Target, regulatory protein zeste from Aphidinae: MTDTKRPRGKNFLESEKEMLIDLIVPHKSIIENIKTDNATNKSKDSIWEQITIDYNTHQQSGIRSISQLKNVYDNLKRVTRKEKSDQKVSYILNTLINFSH

Starting nanobody, numbered sequentially along its chain: QVQLQESGGGLVQPGGSLRLSCTASESISSLNTMGWYRQISGKERELVARISISEGYTDYSDSVKGRFTITRDNTKNTVYLQMNSLKRGDTAVYYCNAFRVRRGRQADIWGQGTQVTVSS

A model of the two together, with the target as the first chain:
Amino acid sequence: MTDTKRPRGKNFLESEKEMLIDLIVPHKSIIENIKTDNATNKSKDSIWEQITIDYNTHQQSGIRSISQLKNVYDNLKRVTRKEKSDQKVSYILNTLINFSH
Amino acid sequence: QVQLQESGGGLVQPGGSLRLSCTASESISSLNTMGWYRQISGKERELVARISISEGYTDYSDSVKGRFTITRDNTKNTVYLQMNSLKRGDTAVYYCNAFRVRRGRQADIWGQGTQVTVSS
């Protein structure tokens, strides 16, 4: 296996993750578009190039590739969905506890 | 609109020290970063030191590591650059920078600059 990623010598800062999300927000409809036609793919590529330029202008923990930023974005989406699910479960548990009283 | 005011520049001998200050006209708590860049005559503006406002994470150019220290005081809306062991090559105009992005709206704000001259 060639390296998928180096060992973590340069973790993303939480401030950098927040910055990345803020850079993505105005382009969400294009980035999250499921169409695979040429026009949609070119729009996504152009947007990610610009996001990556903007991110790397203000990064502190290291220059990142488009694929690294895409991976961080995907991971943040997964973590957010899990947290919402856990919050729903926690709400249910709290309701059951209060009912027992 | 955030405005930045630098102070603390001047003339100093090699080996000396200066402390630059940059005060924002508004709370800095919403900014992503603040920092210092410099322009040496005949060269492009280059990063000197930068601090993330929320985390206090700092990064420095290699040419100043171990000699310069950036700090922030959120209650005074101010960042400082302590410059020690100054060299003639540190002579430049030093610019304060602030950066914010929120929901795609970017602001990259610059001060007017303060001259630092290292000369015997």

Every structure and binding outcome here comes from computation rather than measurement.

## Mutant N32L

Problem: Binder Asn32, in CDR1, only grazes target Met19. Rate N32L as positive, negative or null for predicted affinity.

Solution: Strongly negative, most likely. The mutant has no reliable modelled pose, so there are no new contacts to explain the drop. The position may need a small polar side chain. The starting design remains the baseline.

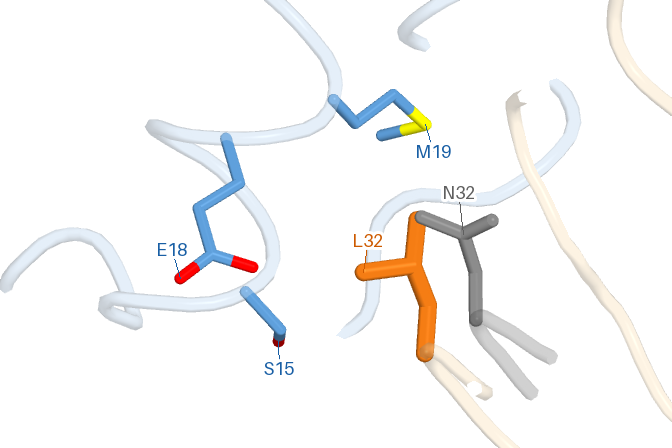
N32L near target Ser15, Glu18 and Met19, with the old side chain gray, the new one orange and target residues blue. The close-ups each come from a single predicted structure, whose polar contacts are dashed; the text follows the consensus of the predictions, so the two can differ.

## Mutant T58V

Problem: Binder Thr58, in CDR2, makes marginal contact with target Gln60. Is T58V likely to strengthen binding?

Solution: No, it is predicted to be neutral and is not kept. Valine has a similar shape and brushes Gln60 just as lightly, suggesting that the threonine hydroxyl contributes little.

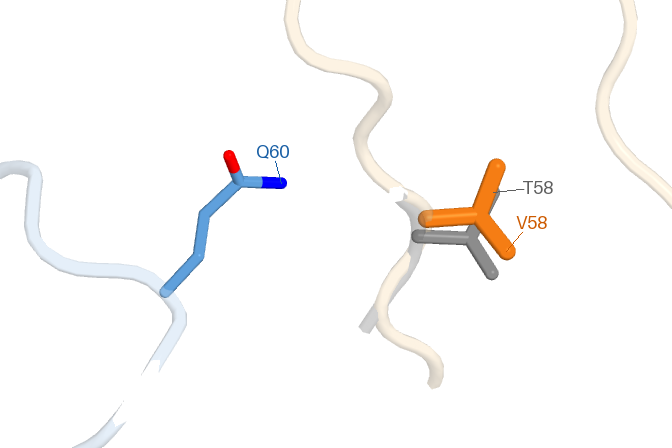
T58V beside target Gln60.

## Mutant V101R

Problem: Binder Val101, in CDR3, nestles against Met19, Asp22 and Leu23 on a target helix. What is the expected affinity change for V101R?

Solution: A large decrease, so valine stays. No dependable complex emerges. Although arginine could in principle pair with Asp22, its long, charged side chain probably fits poorly against the hydrophobic methionine and leucine.

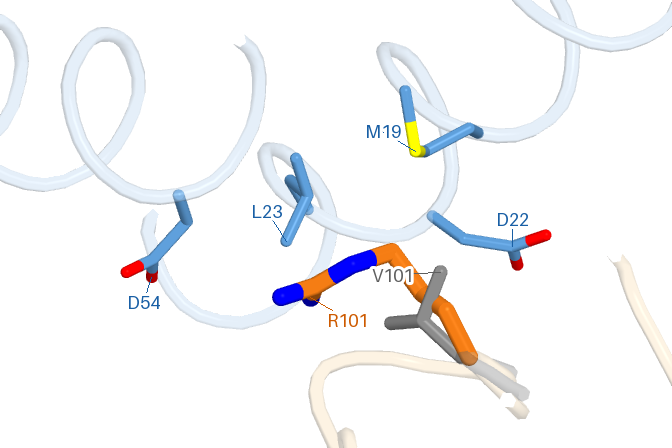
V101R laid onto the baseline pose, with target Met19, Asp22, Leu23 and Asp54.

## Mutant R103Y

Problem: Binder Arg103, in CDR3, hydrogen-bonds through its backbone to target Asp22. How is R103Y predicted to fare against the baseline?

Solution: It fares worse and is dropped. Tyrosine keeps the backbone bond and adds packing against target Leu96, so the contacts do not explain the loss. A flexible, positive side chain may be better suited to the neighborhood of acidic Asp22.

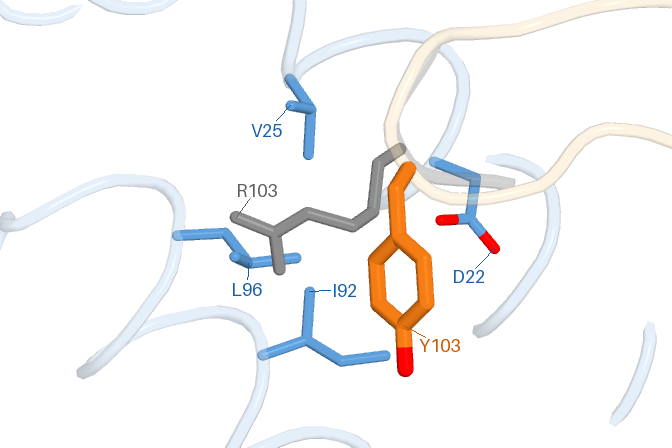
R103Y with the old binder laid onto the new pose, near target Asp22, Val25, Ile92 and Leu96.

## Mutant D108Y

Problem: Binder Asp108, in CDR3, lies just within reach of target His58. Is D108Y expected to bind less or more avidly than the baseline?

Solution: Much less avidly, and aspartate is retained. The mutant cannot be placed on the target with confidence. Aspartate's charge may complement the histidine or help shape CDR3, though its faint contact establishes neither role.

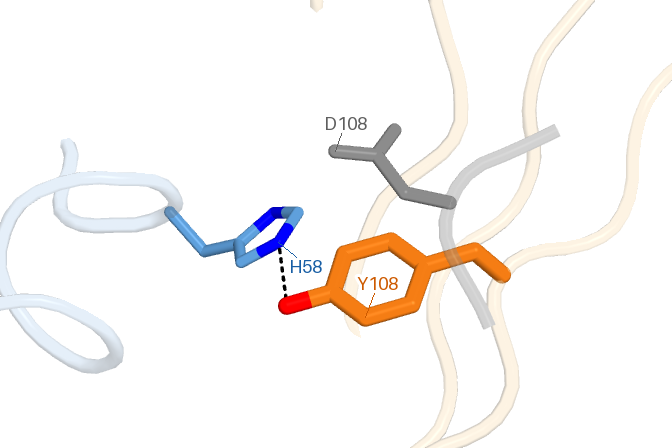
D108Y beside target His58.

## Mutant G104H

Problem: Binder Gly104, in CDR3, shares a backbone-to-backbone hydrogen bond with target Asp22. What is the expected binding outcome of G104H?

Solution: Probably greatly diminished binding, so the baseline stands. No trustworthy pose is found. Glycine allows close approaches and backbone angles that other residues resist, and the bond to Asp22 may depend on that freedom.

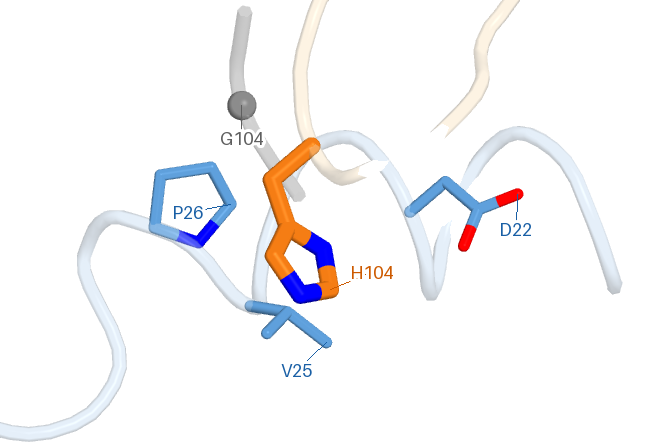
G104H near target Asp22, Val25 and Pro26.

## Mutant R102M

Problem: Binder Arg102, in CDR3, has only a glancing contact with target Asp22. Is R102M positive, negative or null for predicted affinity?

Solution: Very negative, most likely, and arginine stays. The mutant's placement is too uncertain to interpret. Methionine is long but uncharged, so it may forfeit a longer-range attraction to Asp22 or an interaction that supports the loop.

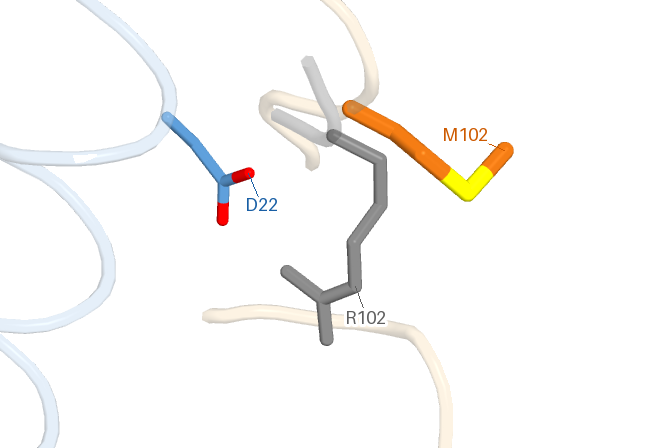
R102M laid onto the baseline pose, beside target Asp22.

## Mutant F99Y

Problem: Binder Phe99, in CDR3, rests against target Met19 and His58. Is F99Y likely to strengthen binding?

Solution: Yes, the prediction improves, and F99Y joins the baseline. Tyrosine contacts the same two residues, so no new partner accounts for the gain. Its hydroxyl may suit the partly polar surroundings of His58 while the ring preserves the packing.

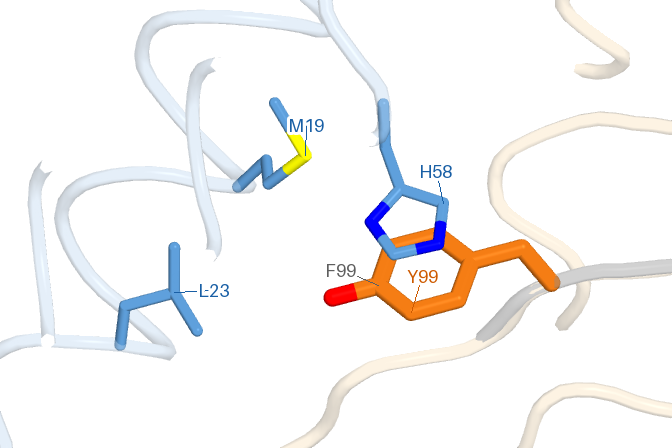
F99Y with target Met19, Leu23 and His58.

## Mutant Y57F

Problem: Binder Tyr57, in CDR2, lies against target Leu13 and Gln60, and its backbone hydrogen-bonds to Gln60. What affinity change is expected for Y57F?

Solution: None to speak of, so tyrosine remains. Phenylalanine reproduces both the packing and the backbone bond. In this baseline, the aromatic ring seems to matter more than its hydroxyl.

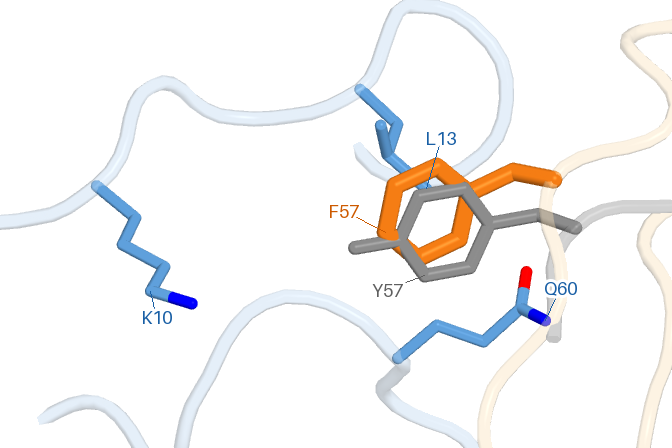
Y57F near target Lys10, Leu13 and Gln60.

## Mutant S52G

Problem: Binder Ser52, in CDR2, skims target Ser15 and Gln60. How does S52G fare against the baseline in the prediction?

Solution: It fares better and is carried forward alongside F99Y. Glycine itself only brushes Gln60, but contacts shift around it. Binder Asn32 now packs against target Met19, binder Thr33 against target Gln60, and binder Arg50 against target His58. Meanwhile, target Gln60 loses its bond to the backbone of binder Tyr57, along with its bond and packing with binder Asp59. Removing the serine side chain may let the nanobody settle differently, bringing CDR1 closer.

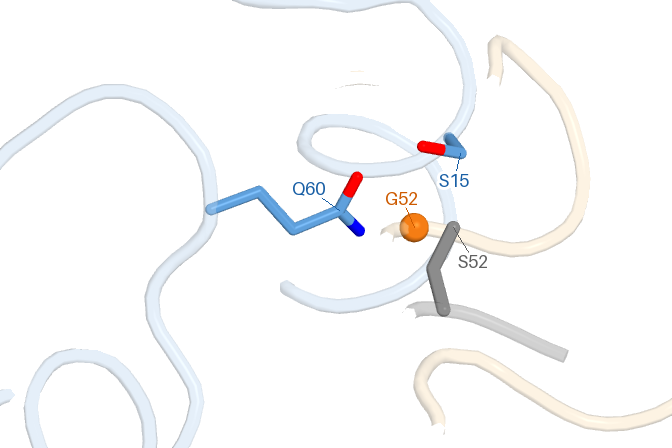
S52G near target Ser15 and Gln60.

## Mutant R103K

Problem: In this baseline, binder Arg103 leans on target Leu96 and keeps its backbone bond to target Asp22. Would R103K be predicted to bind less or more avidly?

Solution: About equally avidly, and it is not adopted. Lysine holds the backbone bond but gives up the Leu96 contact. Taken with R103Y, this suggests that a flexible, positive side chain counts for more than touching Leu96.

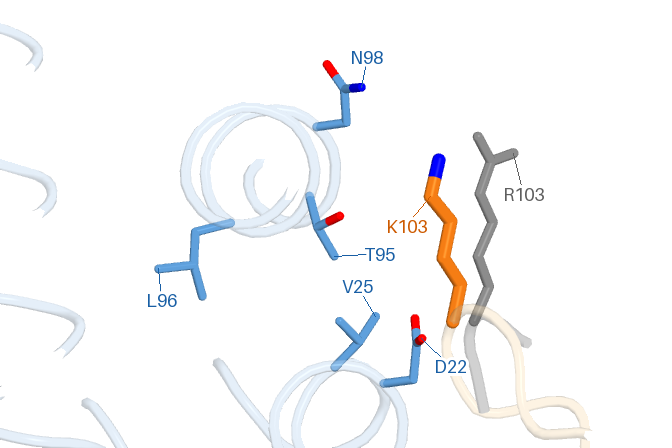
R103K with target Asp22, Val25, Thr95, Leu96 and Asn98.

## Mutant N32W

Problem: Binder Asn32 now sits against target Met19. What binding outcome is expected from N32W?

Solution: Probably much weaker binding, so asparagine stays. As with leucine, no credible pose results. Both replacements are larger and more hydrophobic, which suggests that asparagine's size or polar amide matters even beside a methionine.

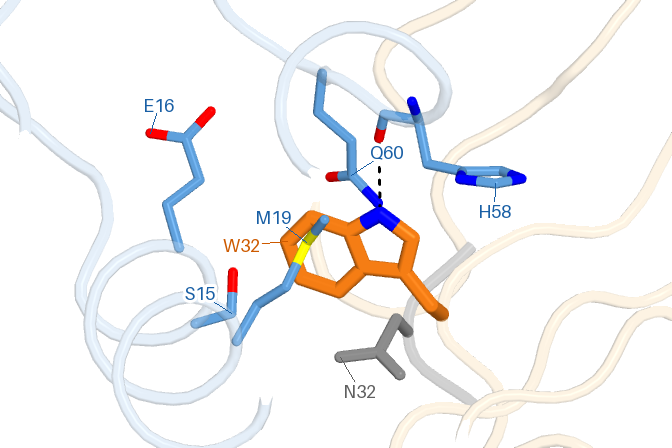
N32W among target Ser15, Glu16, Met19, His58 and Gln60.

## Mutant D108Q

Problem: Binder Asp108 still makes only slight contact with target His58. Rate the predicted effect of D108Q on affinity as positive, negative or null.

Solution: Sharply negative, most likely, leaving the baseline unchanged. The complex cannot be modelled reliably. Glutamine is a milder substitution than tyrosine, so polarity alone appears insufficient, and the negative charge or short length of aspartate may be required.

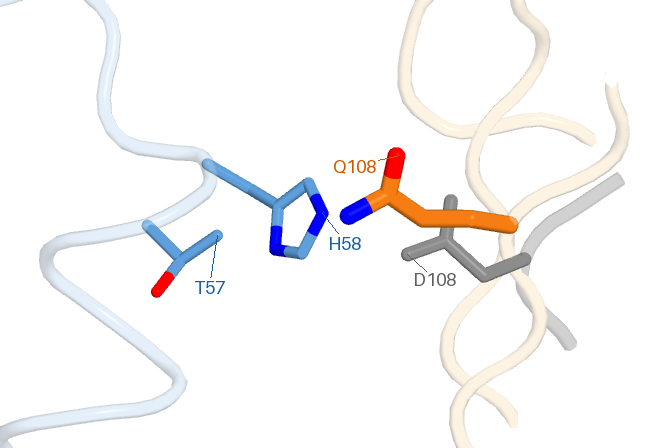
D108Q near target Thr57 and His58.

## Mutant D59N

Problem: Binder Asp59, in CDR2, now hydrogen-bonds to target Gln59. Is D59N likely to tighten binding?

Solution: Yes, according to the prediction, and it joins F99Y and S52G in the baseline. Asparagine bonds to the same partner, so the contacts leave the gain unexplained. A neutral amide may be easier to shield from water than a carboxylate, and it can donate hydrogen bonds as well as accept them.

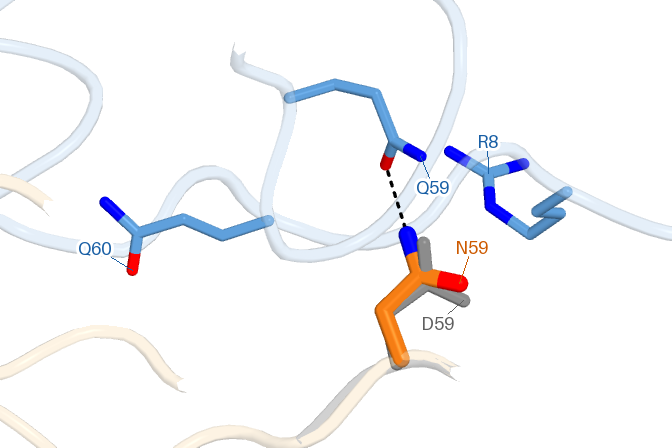
D59N near target Arg8, Gln59 and Gln60.

## Mutant T33V

Problem: Binder Thr33, in CDR1, presses against target Gln60. What is the expected affinity change for T33V?

Solution: A decrease, so threonine is kept. Valine still meets Gln60, and no lost contact accounts for the result. The mutation trades a hydroxyl for a methyl group, which may be less welcome beside a polar glutamine.

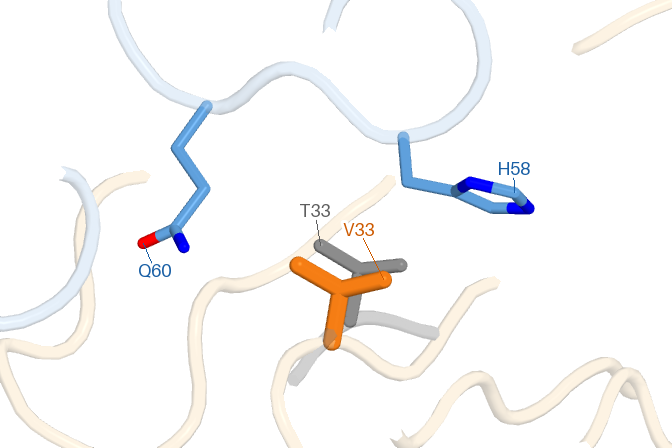
T33V beside target His58 and Gln60.

## Mutant R103P

Problem: Binder Arg103 continues to offer a backbone hydrogen bond to target Asp22. Could you describe briefly how R103P is predicted to fare against the baseline?

Solution: It fares far worse and is discarded. Proline packs against target Asp22 and Val25, and binder Asp108 gains packing with target His58, but binder positions 103 and 104 both lose their backbone bonds to Asp22. Proline lacks an amide hydrogen and restricts the backbone, which probably disrupts this pairing.

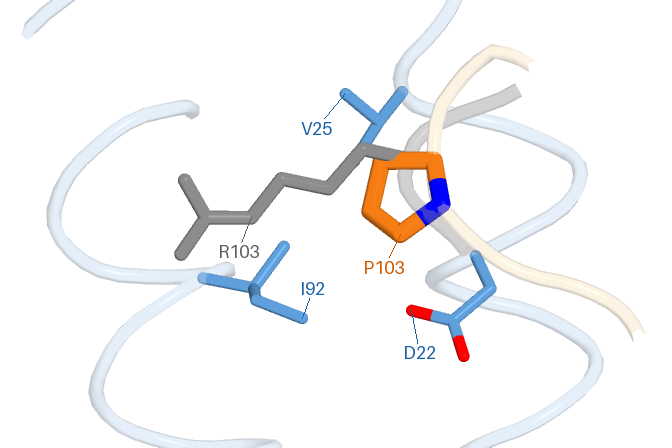
R103P near target Asp22, Val25 and Ile92.

## Mutant G104N

Problem: Binder Gly104 still bonds to the backbone of target Asp22. Should G104N be expected to bind less or more avidly than the baseline?

Solution: Less avidly, so glycine remains. Asparagine rests on target Pro26 and binder Asp108 packs against target His58, but the backbone bond at position 104 disappears. Together with G104H, this suggests that a side chain here disturbs the loop's fit to the helix.

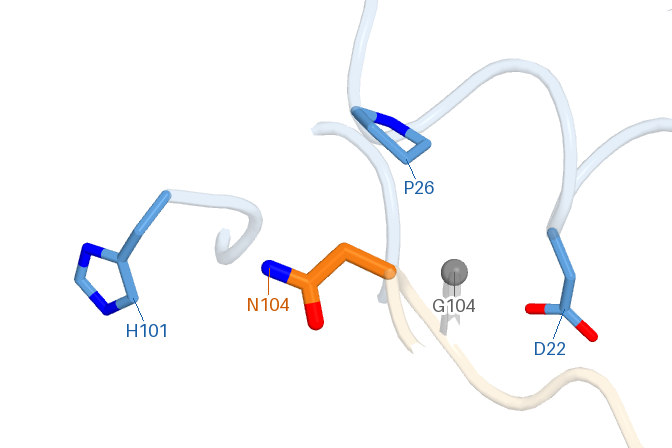
G104N with target Asp22, Pro26 and His101.

## What the predictions favor

The best design combines F99Y, S52G and D59N. It is predicted to bind far better than the starting nanobody, and its interface is modelled with confidence.

Final sequence: QVQLQESGGGLVQPGGSLRLSCTASESISSLNTMGWYRQISGKERELVARIGISEGYTNYSDSVKGRFTITRDNTKNTVYLQMNSLKRGDTAVYYCNAYRVRRGRQADIWGQGTQVTVSS

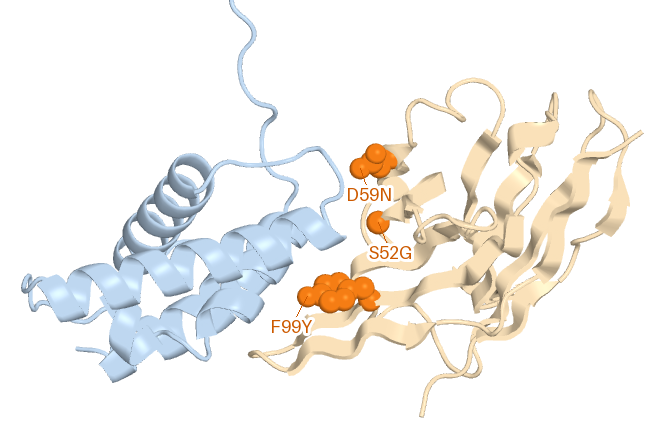
The final complex, with the target pale blue, the binder pale orange and side chains that differ from the start as orange spheres.

The predictions favor a CDR3 that covers the target's helical patch of Met19, Leu23 and His58 with uncharged side chains. On the binder, that means an aromatic ring at 99, preferably tyrosine, and a compact hydrophobic residue such as valine at 101. Binder Gln106, which is untested, adds packing with target Leu23 and a hydrogen bond to target Asp54. The two backbone bonds to target Asp22 appear best served by arginine or lysine at binder position 103 and glycine at 104.

Near the target loop that holds Gln59 and Gln60, the favored binder residues are small or neutral and polar: Gly52, Thr33 and Asn59. Either tyrosine or phenylalanine serves at binder position 57 where they are compared, although the final Tyr57 also hydrogen-bonds to target Lys10. Binder Arg50 and Glu55, both untested, bond to the target backbone, the first at Thr57 and Gln59 and the second at Glu14 and Ser15.

The predictions argue against larger hydrophobic residues at binder position 32, arginine at 101, and proline or tyrosine at 103, and against trading backbone hydrogen bonds for extra packing. They also favor keeping binder Arg102 and Asp108, whose light contacts with the target understate how costly they appear to replace.